The target, an Ltp family lipoprotein from Oribacterium sinus, has the sequence: MDSKEMSKNSVSTGKESSKEETTKPPLESLNENQAQAIQTAKDYLDTMHLSQTELLQMLSVENIDSEDAKFALEYLNIDWNQEARKKAKEYCKHKIGFSKEKLKAQLLFDHFTEEEADFAVSHINVNWIEQAEIVAKEYMEDGVISKEDLIDALMNEGFTKKEAEKASLRSFKKSK

The starting design, a 68-residue minibinder, has the sequence: MFTRPERFAIFQELLLEFLKELRKSGRRSGDDEFFDAVQSVVKDALIALIKNGSGEEVYEFMKELIEV

This is the structural model for those sequences.
């Protein structure tokens, strides 16, 4: 209900120099299934960091029709580069021990696009030597005692030679 | 028995811990394609278990994977 006391009481109206906002359906045109799909997608994105493919899969698990799921994702206008970056940070926080190379590969495995994965690994603030130290600690706990073998193992994990050398040096100093 | 938010939190932690063990095993073999395939099979199995409505079965399945 508004105040139609809007002082526009004489406007002819041909002057509707408005906008070009005619491509997106108004909120009132959403049916219950579309609204449910939108809310469910938001709930998953708030609790998990998913690629577009993975989110559609989870909506299917929730019995949301594929057309409603696709509608919801378009309606939400999701920034998939940022979702990839969030996922990359999550991986690095869980002490799995990712090199930049292997982190990109894991994001591709999660069905992020190449562009999204590249964006993610280039825009997270990760100390790759610390990631290498996580992997080094596991090798040493499994019995690796040669510094040369540890450096080789770290490089096989995709760490650079400098990262592997620095992580190995630090790991042997801690194990005294 | 577990609430829905509790199941998601447990699931995420278990999956990341499982991934850690998979990566450790793959490090010694150098066969990333094989371990990617194992990860894919496990993720599909977990999704199927969740879709069929048994949060307790998912939890026990993940517990057994980690204990091995």
């Amino acid at each position: 209900m508004d105040s139609k006391e809007m002082s526009k009481n004489s406007v002819s109206t041909g002057k509707e120099s408005s906008k070009e906002e005619t491509t997106k359906p108004p909120l009132e045109s959403l049916n219950e299934n579309q609204a449910q799909a939108i809310q469910t997608a938001k709930d998953y994105l708030d609790t998990m960091h998913l690629s577009q493919t993975e989110l559609l899969q989870m909506l299917s698990v929730e019995n949301i029709d594929s057309e409603d799921a696709k509608f919801a994702l378009e309606y939400l206008n999701i920034d998939w580069n940022q979702e990839a970056r969030k996922k990359a940070k999550e991986y690095c926080k869980h002490k799995i021990g990712f090199s930049k190379e292997k982190l990109k590969a894991q994001l591709l495995f999660d069905h992020f696009t190449e562009e999204e994965a590249d964006f993610a690994v280039s825009h997270i603030n990760v100390n790759w030597i610390e990631q290498a130290e996580i992997v080094a600690k596991e090798y040493m706990e499994d019995g690796v005692i040669s510094k040369e073998d540890l450096i080789d193992a770290l490089m096989n994990e995709g760490f650079t030679k400098k990262e592997a050398e620095k992580a190995s040096l630090r790991s042997f100093k801690k194990s005294k | 028995m577990f609430t829905r938010p509790e199941r998601f939190a447990i699931f995420q932690e278990l999956l990341l811990e499982f991934l850690k063990e998979l990566r450790k095993s793959g490090r010694r073999s150098g066969d990333d394609e094989f371990f990617d395939a194992v990860q894919s099979v496990v993720k599909d199995a977990l999704i199927a278990l969740i879709k069929n409505g048994s949060g307790e079965e998912v939890y026990e399945f993940m517990k057994e994977l980690i204990e091995v």

The site is largely helical. The binder's first helix runs from target Tyr44 and Met48, past Tyr91, His94 and the Ile96 loop, to acidic Glu138 and Glu157. Its second helix faces target Phe109, Glu54, Asp110 and Val61. All structures and binding effects described here come from computation and not from experiment. Each step makes replacements in the binder and is compared with the parent, the best design so far.

## Step 1: positions 23 and 24

For the Arg23→Lys + Lys24→Arg variant, the predicted strength of binding grows. Arg23 paired with target Glu157 but lay near the like-charged Lys102; Lys23 instead hydrogen-bonds to target Gln106 and adds packing on Phe98. Arg24 reaches target Glu141, forming a salt bridge that Lys24 lacked. Either could help, and both are carried forward.

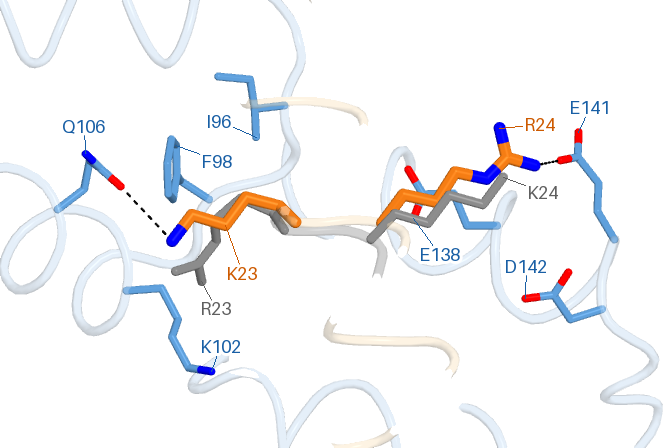
Arg23→Lys and Lys24→Arg near target Ile96, Gln106 and Glu141, with old side chains gray, new ones orange and target residues blue. Dashes in these pictures mark polar contacts in a single prediction; the text follows the consensus of the predictions, so the two can differ.

## Step 2: positions 17, 43 and 47

The modeled complex suggests that Glu17→Asp + Lys43→Val + Ile47→Gln loosens binding. Asp17 and Gln47 gain hydrogen bonds to target His94 and Gln57, respectively. However, short, uncharged Val43 forfeits the salt bridges to target Glu54 and Asp110, the likeliest cost. The parent stays.

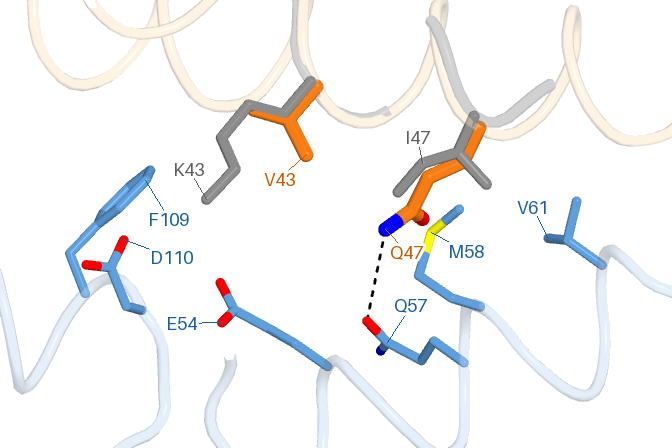
Ile47→Gln and Lys43→Val near target Glu54, Gln57 and Asp110.

## Step 3: positions 23 and 32

In this binder, Lys23→Arg + Asp32→Glu is predicted to reduce binding. Arg23 loses its hold on target Ile96 and Gln106. The longer Glu32 still pairs with target Lys102 but approaches Glu157, a possible repulsion. Neither is kept.

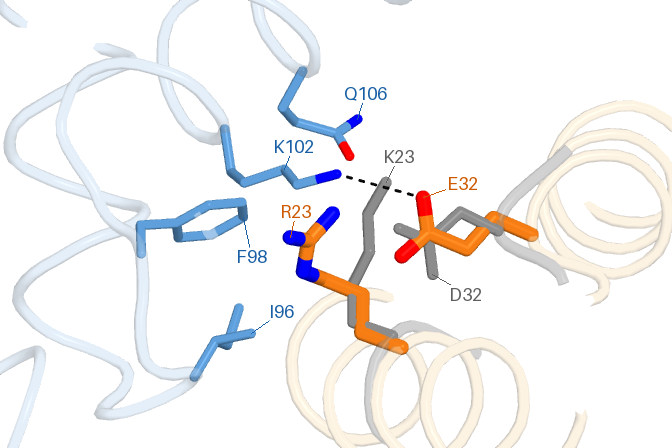
Lys23→Arg and Asp32→Glu near target Ile96, Lys102 and Gln106.

## Step 4: positions 13 and 24

Following Glu13→Met + Arg24→Ala, predicted binding is about unchanged. Either residue at position 13 only grazes target His94. Ala24 drops the salt bridge to target Glu141, and binder Arg28 loses its bridge to Asp142, so these pairs appear dispensable. The parent stays.

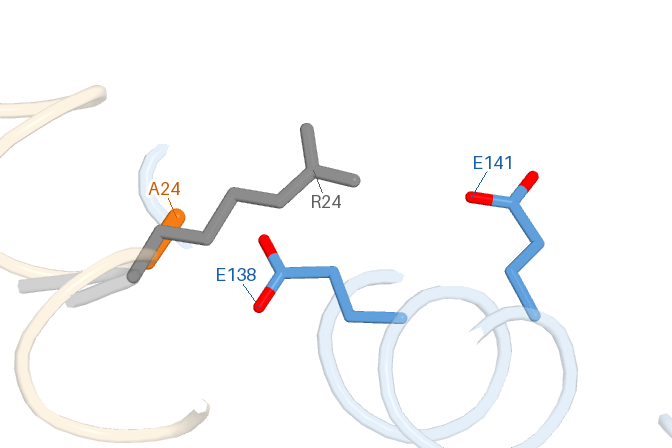
Arg24→Ala beside target Glu138 and Glu141.

## Step 5: positions 8 and 20

For the Phe8→Trp + Lys20→His variant, computed binding weakens. His20 adds a hydrogen bond to target Glu138, but Trp8 leaves target Tyr44. The binder shifts, perhaps to accommodate the larger ring, and its Leu16 and Leu19 lose packing on target Glu90 and Tyr91. Neither replacement is kept.

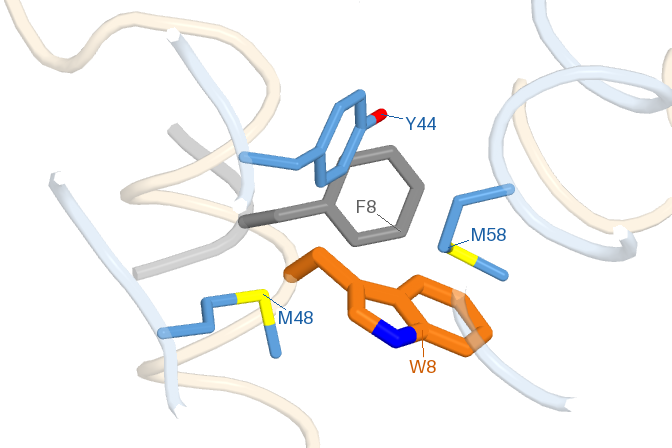
Phe8→Trp among target Tyr44, Met48 and Met58.

## Step 6: positions 12, 47 and 50

The model suggests that Gln12→Asn + Ile47→Gln + Ile50→Leu tightens binding. The shorter Asn12 keeps a hydrogen bond to target Glu90, adds another to the Thr47 backbone and rests on Met48. Gln47 hydrogen-bonds to target Gln57, and both it and Leu50 lie against Val61. The credit cannot be divided, and all three enter the parent.

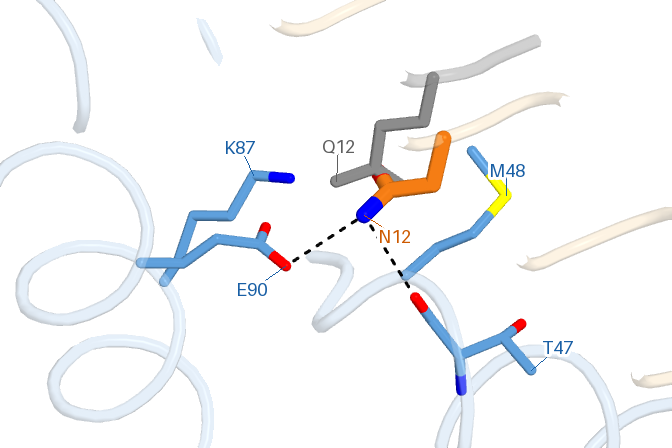
Gln12→Asn among target Thr47, Met48, Lys87 and Glu90.

## Step 7: positions 24 and 27

Here Arg24→Tyr + Arg27→Gln is predicted to reduce binding sharply. Tyr24 hydrogen-bonds to the target Ile96 backbone, as Arg27 did, but Gln27 makes no lasting contact, giving up the Glu138 salt bridge and packing on Val135 and Glu157. Since position 24 tolerated alanine, losing Arg27 is the probable cause, though tyrosine's bulk may contribute. The parent stays.

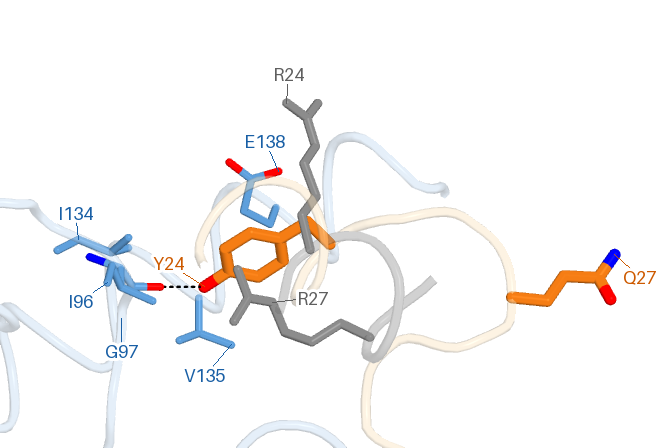
Arg27→Gln and Arg24→Tyr near target Ile96, Val135 and Glu138, with the old binder laid onto the new pose.

## Step 8: positions 24 and 43

After Arg24→Glu + Lys43→Arg, the modeled complex binds about as before. Arg43 preserves the salt bridges to target Glu54 and Asp110, suggesting that either cation serves. Glu24 loses the bridge to target Glu141 and sits near like-charged Glu138 without evident penalty. Neither is adopted.

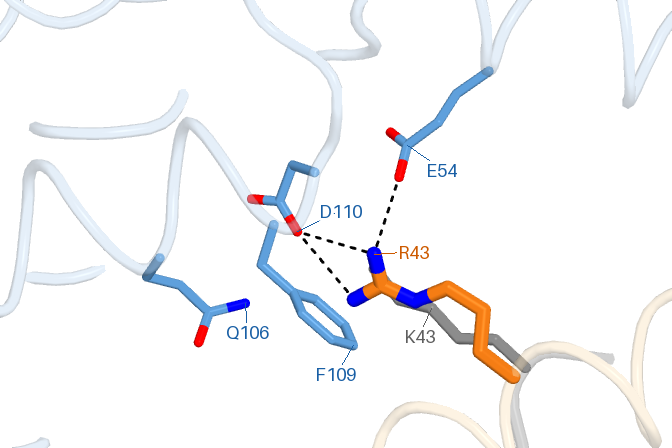
Lys43→Arg beside target Glu54, Phe109 and Asp110.

## Step 9: positions 11 and 16

For the Phe11→Tyr + Leu16→Met variant, the predicted strength of binding roughly persists. Tyr11 loses contact with target Met48, while flexible Met16 covers Glu90, Tyr91 and His94 as leucine did and also reaches Lys87. These effects may be small or may cancel. The parent stays.

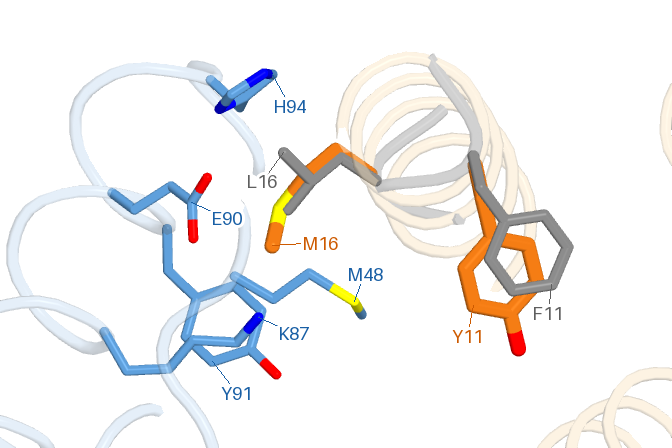
Leu16→Met and Phe11→Tyr near target Met48, Tyr91 and His94.

## Step 10: positions 16, 23 and 24

The modeled complex indicates that Leu16→Ile + Lys23→Asn + Arg24→Ala loosens binding. Ile16 keeps leucine's partners, and Ala24 was tolerated earlier. Asn23, too short for target Phe98 and Gln106, is a plausible culprit, although binder Arg4 and Phe8 also lose contacts. None is kept.

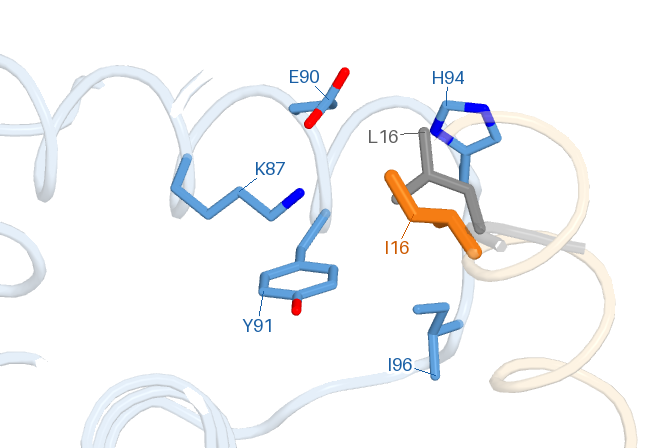
Leu16→Ile against target Glu90, Tyr91 and His94.

## Step 11: position 8

In this binder, Phe8→Ile boosts predicted binding. Isoleucine retains the ring's contacts with target Asp43, Tyr44 and Thr47 and adds Met48, while binder Phe11 gains target Met58. A compact aliphatic group apparently fits better, even though binder Asn12 loses its bond to target Thr47 and Leu50 leaves Val61. Ile8 is carried forward.

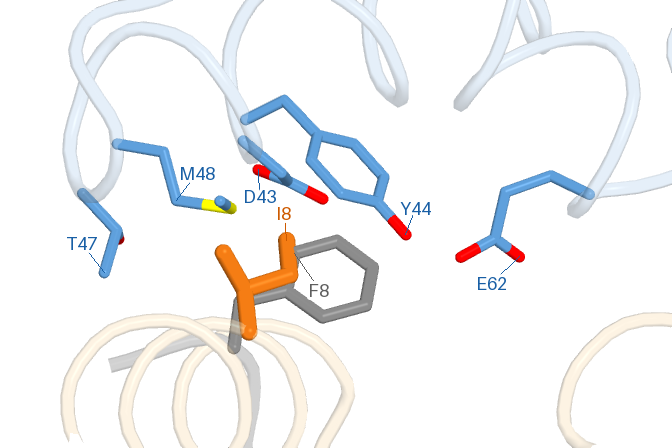
Phe8→Ile among target Asp43, Tyr44, Thr47 and Met48.

## Step 12: positions 5 and 36

Following Pro5→Thr + Asp36→Tyr, the complex shows impaired binding in the model. Thr5 gains packing on target Asp43, and Tyr36 rests on Phe109 as aspartate did. The cost may lie elsewhere, as binder Lys23 and Lys51 lose hydrogen bonds to target Gln106 and Ser60. The parent stays.

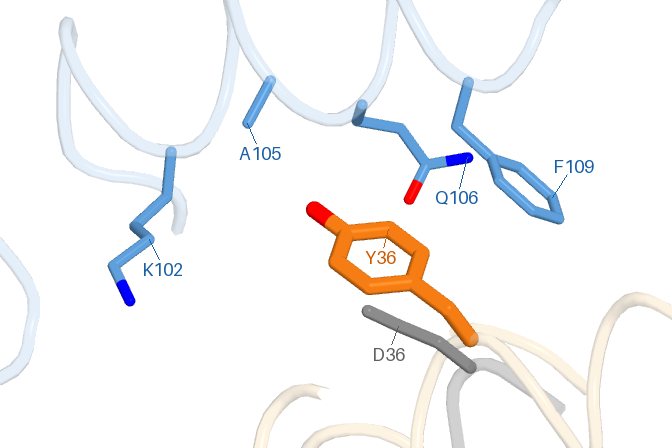
Asp36→Tyr near target Lys102, Gln106 and Phe109.

## Step 13: positions 8, 23 and 65

For the Ile8→Ala + Lys23→Arg + Leu65→Ala variant, expected binding strength falls. Small Ala8 loses target Asp43 and Thr47. Arg23 trades the bond to target Gln106 for a Glu157 salt bridge and a place beside positive Lys102. Position 65, in the third helix, has no stable target contact either way. Any could contribute, and none is kept.

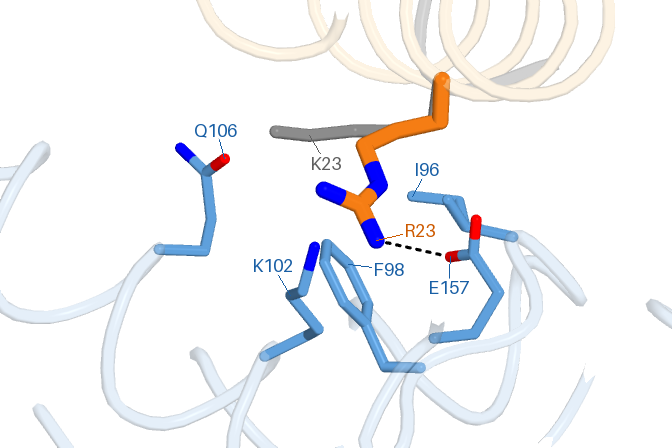
Lys23→Arg near target Lys102, Gln106 and Glu157.

## Step 14: positions 4, 11 and 16

The model suggests that Arg4→Ser + Phe11→Trp + Leu16→His weakens binding. Ser4 loses the hydrogen bond to target Thr40 and the salt bridge to Asp43, and Trp11 leaves Met48 and Met58. His16 keeps leucine's neighbors but is more polar. The losses probably accumulate, and the parent stays.

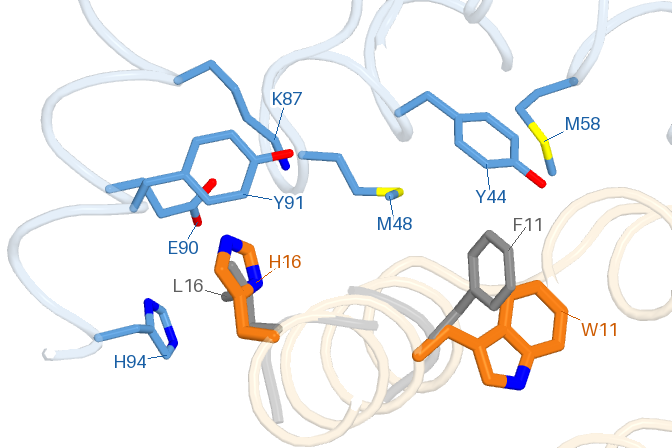
Leu16→His and Phe11→Trp near target Met48, Met58, Tyr91 and His94.

## Step 15: position 36

In this binder, Asp36→Tyr alone reduces computed binding. The ring finds no partner beyond target Phe109, and binder Lys23 again loses its bond to Gln106. Tyrosine may crowd that region or remove a useful negative charge near target Lys102. Asp36 is retained.

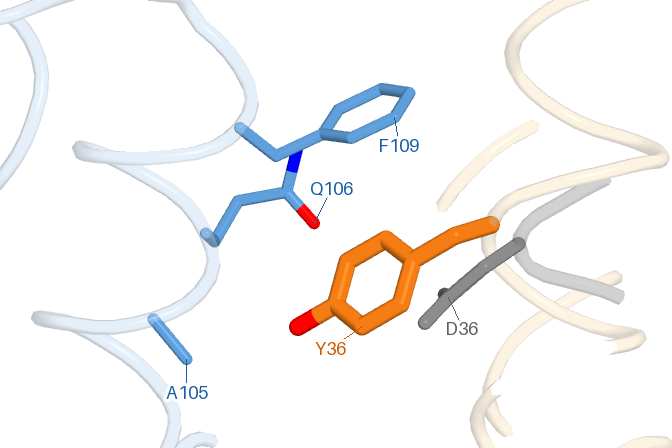
Asp36→Tyr beside target Ala105, Gln106 and Phe109.

## Step 16: position 51

Following Lys51→His, predicted binding is impaired. Lysine hydrogen-bonds to target Ser60 and lies along Val61, whereas histidine only brushes these residues and Asn63. The position seems to need lysine's reach, and the parent stays.

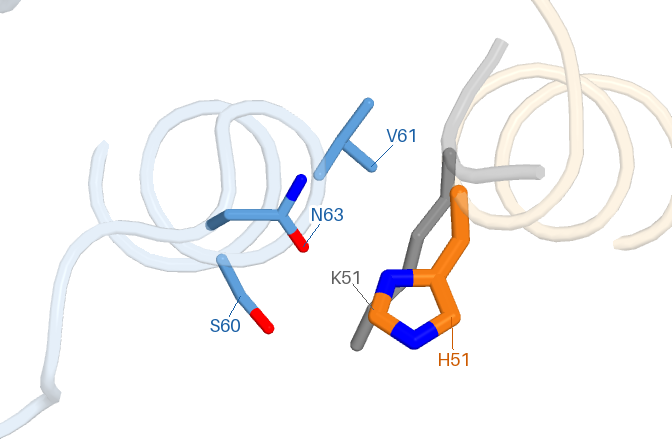
Lys51→His beside target Ser60, Val61 and Asn63.

## Step 17: positions 3, 24 and 36

For the Thr3→Asn + Arg24→Lys + Asp36→Tyr variant, modeled binding declines. Loop position 3 stays clear of the target, and Lys24 loses the apparently dispensable bridge to target Glu141. Tyr36, again accompanied by loss of the bond from binder Lys23 to target Gln106, is the likely cause. None is kept.

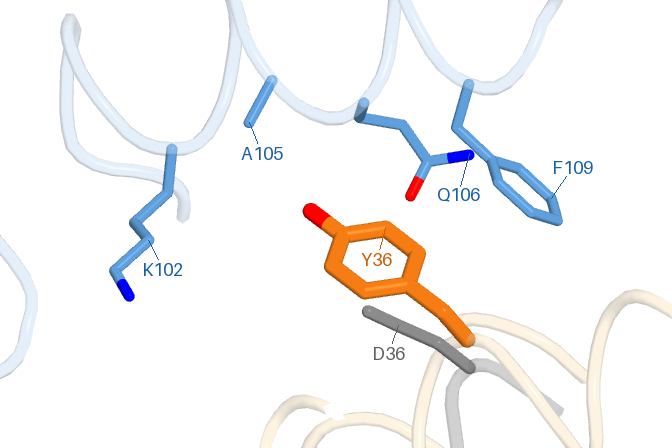
Asp36→Tyr near target Lys102, Ala105, Gln106 and Phe109.

## What the target favors

The best design, from step 11, carries Phe8→Ile + Gln12→Asn + Arg23→Lys + Lys24→Arg + Ile47→Gln + Ile50→Leu. It is predicted to bind far better than the start, with a confidently modeled interface.

Its sequence is: MFTRPERIAIFNELLLEFLKELKRSGRRSGDDEFFDAVQSVVKDALQALLKNGSGEEVYEFMKELIEV

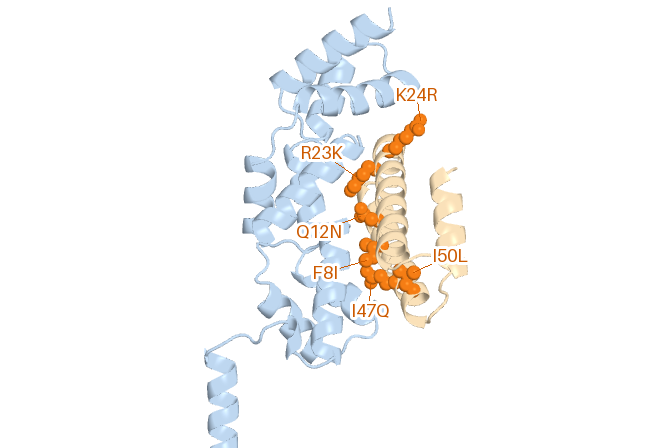
The final complex, with the target pale blue, the binder pale orange and side chains that differ from the start as orange spheres.

On the binder's first helix, the predictions favor a medium-sized aliphatic residue at position 8 against target Tyr44 and Met48, and leucine or methionine at 16 against Tyr91 and His94. Asn12, Phe11 and Leu19 fill out this face. Long cations appear to anchor it: Arg4 at target Asp43, Lys23 at Gln106 and especially Arg27 at Glu138 and the Ile96 backbone. Position 24 tolerates alanine or glutamate.

On the second helix, they favor Asp32 opposite target Lys102, aspartate at 36, lysine or arginine at 43 for Glu54 and Asp110, and Gln47 and Lys51 beside Val61. They disfavor Tyr36 and His51, each tested alone. On the weaker evidence of combined replacements, they also argue against tryptophan or alanine at 8, arginine or asparagine at 23, and short, uncharged residues at 4, 27 and 43.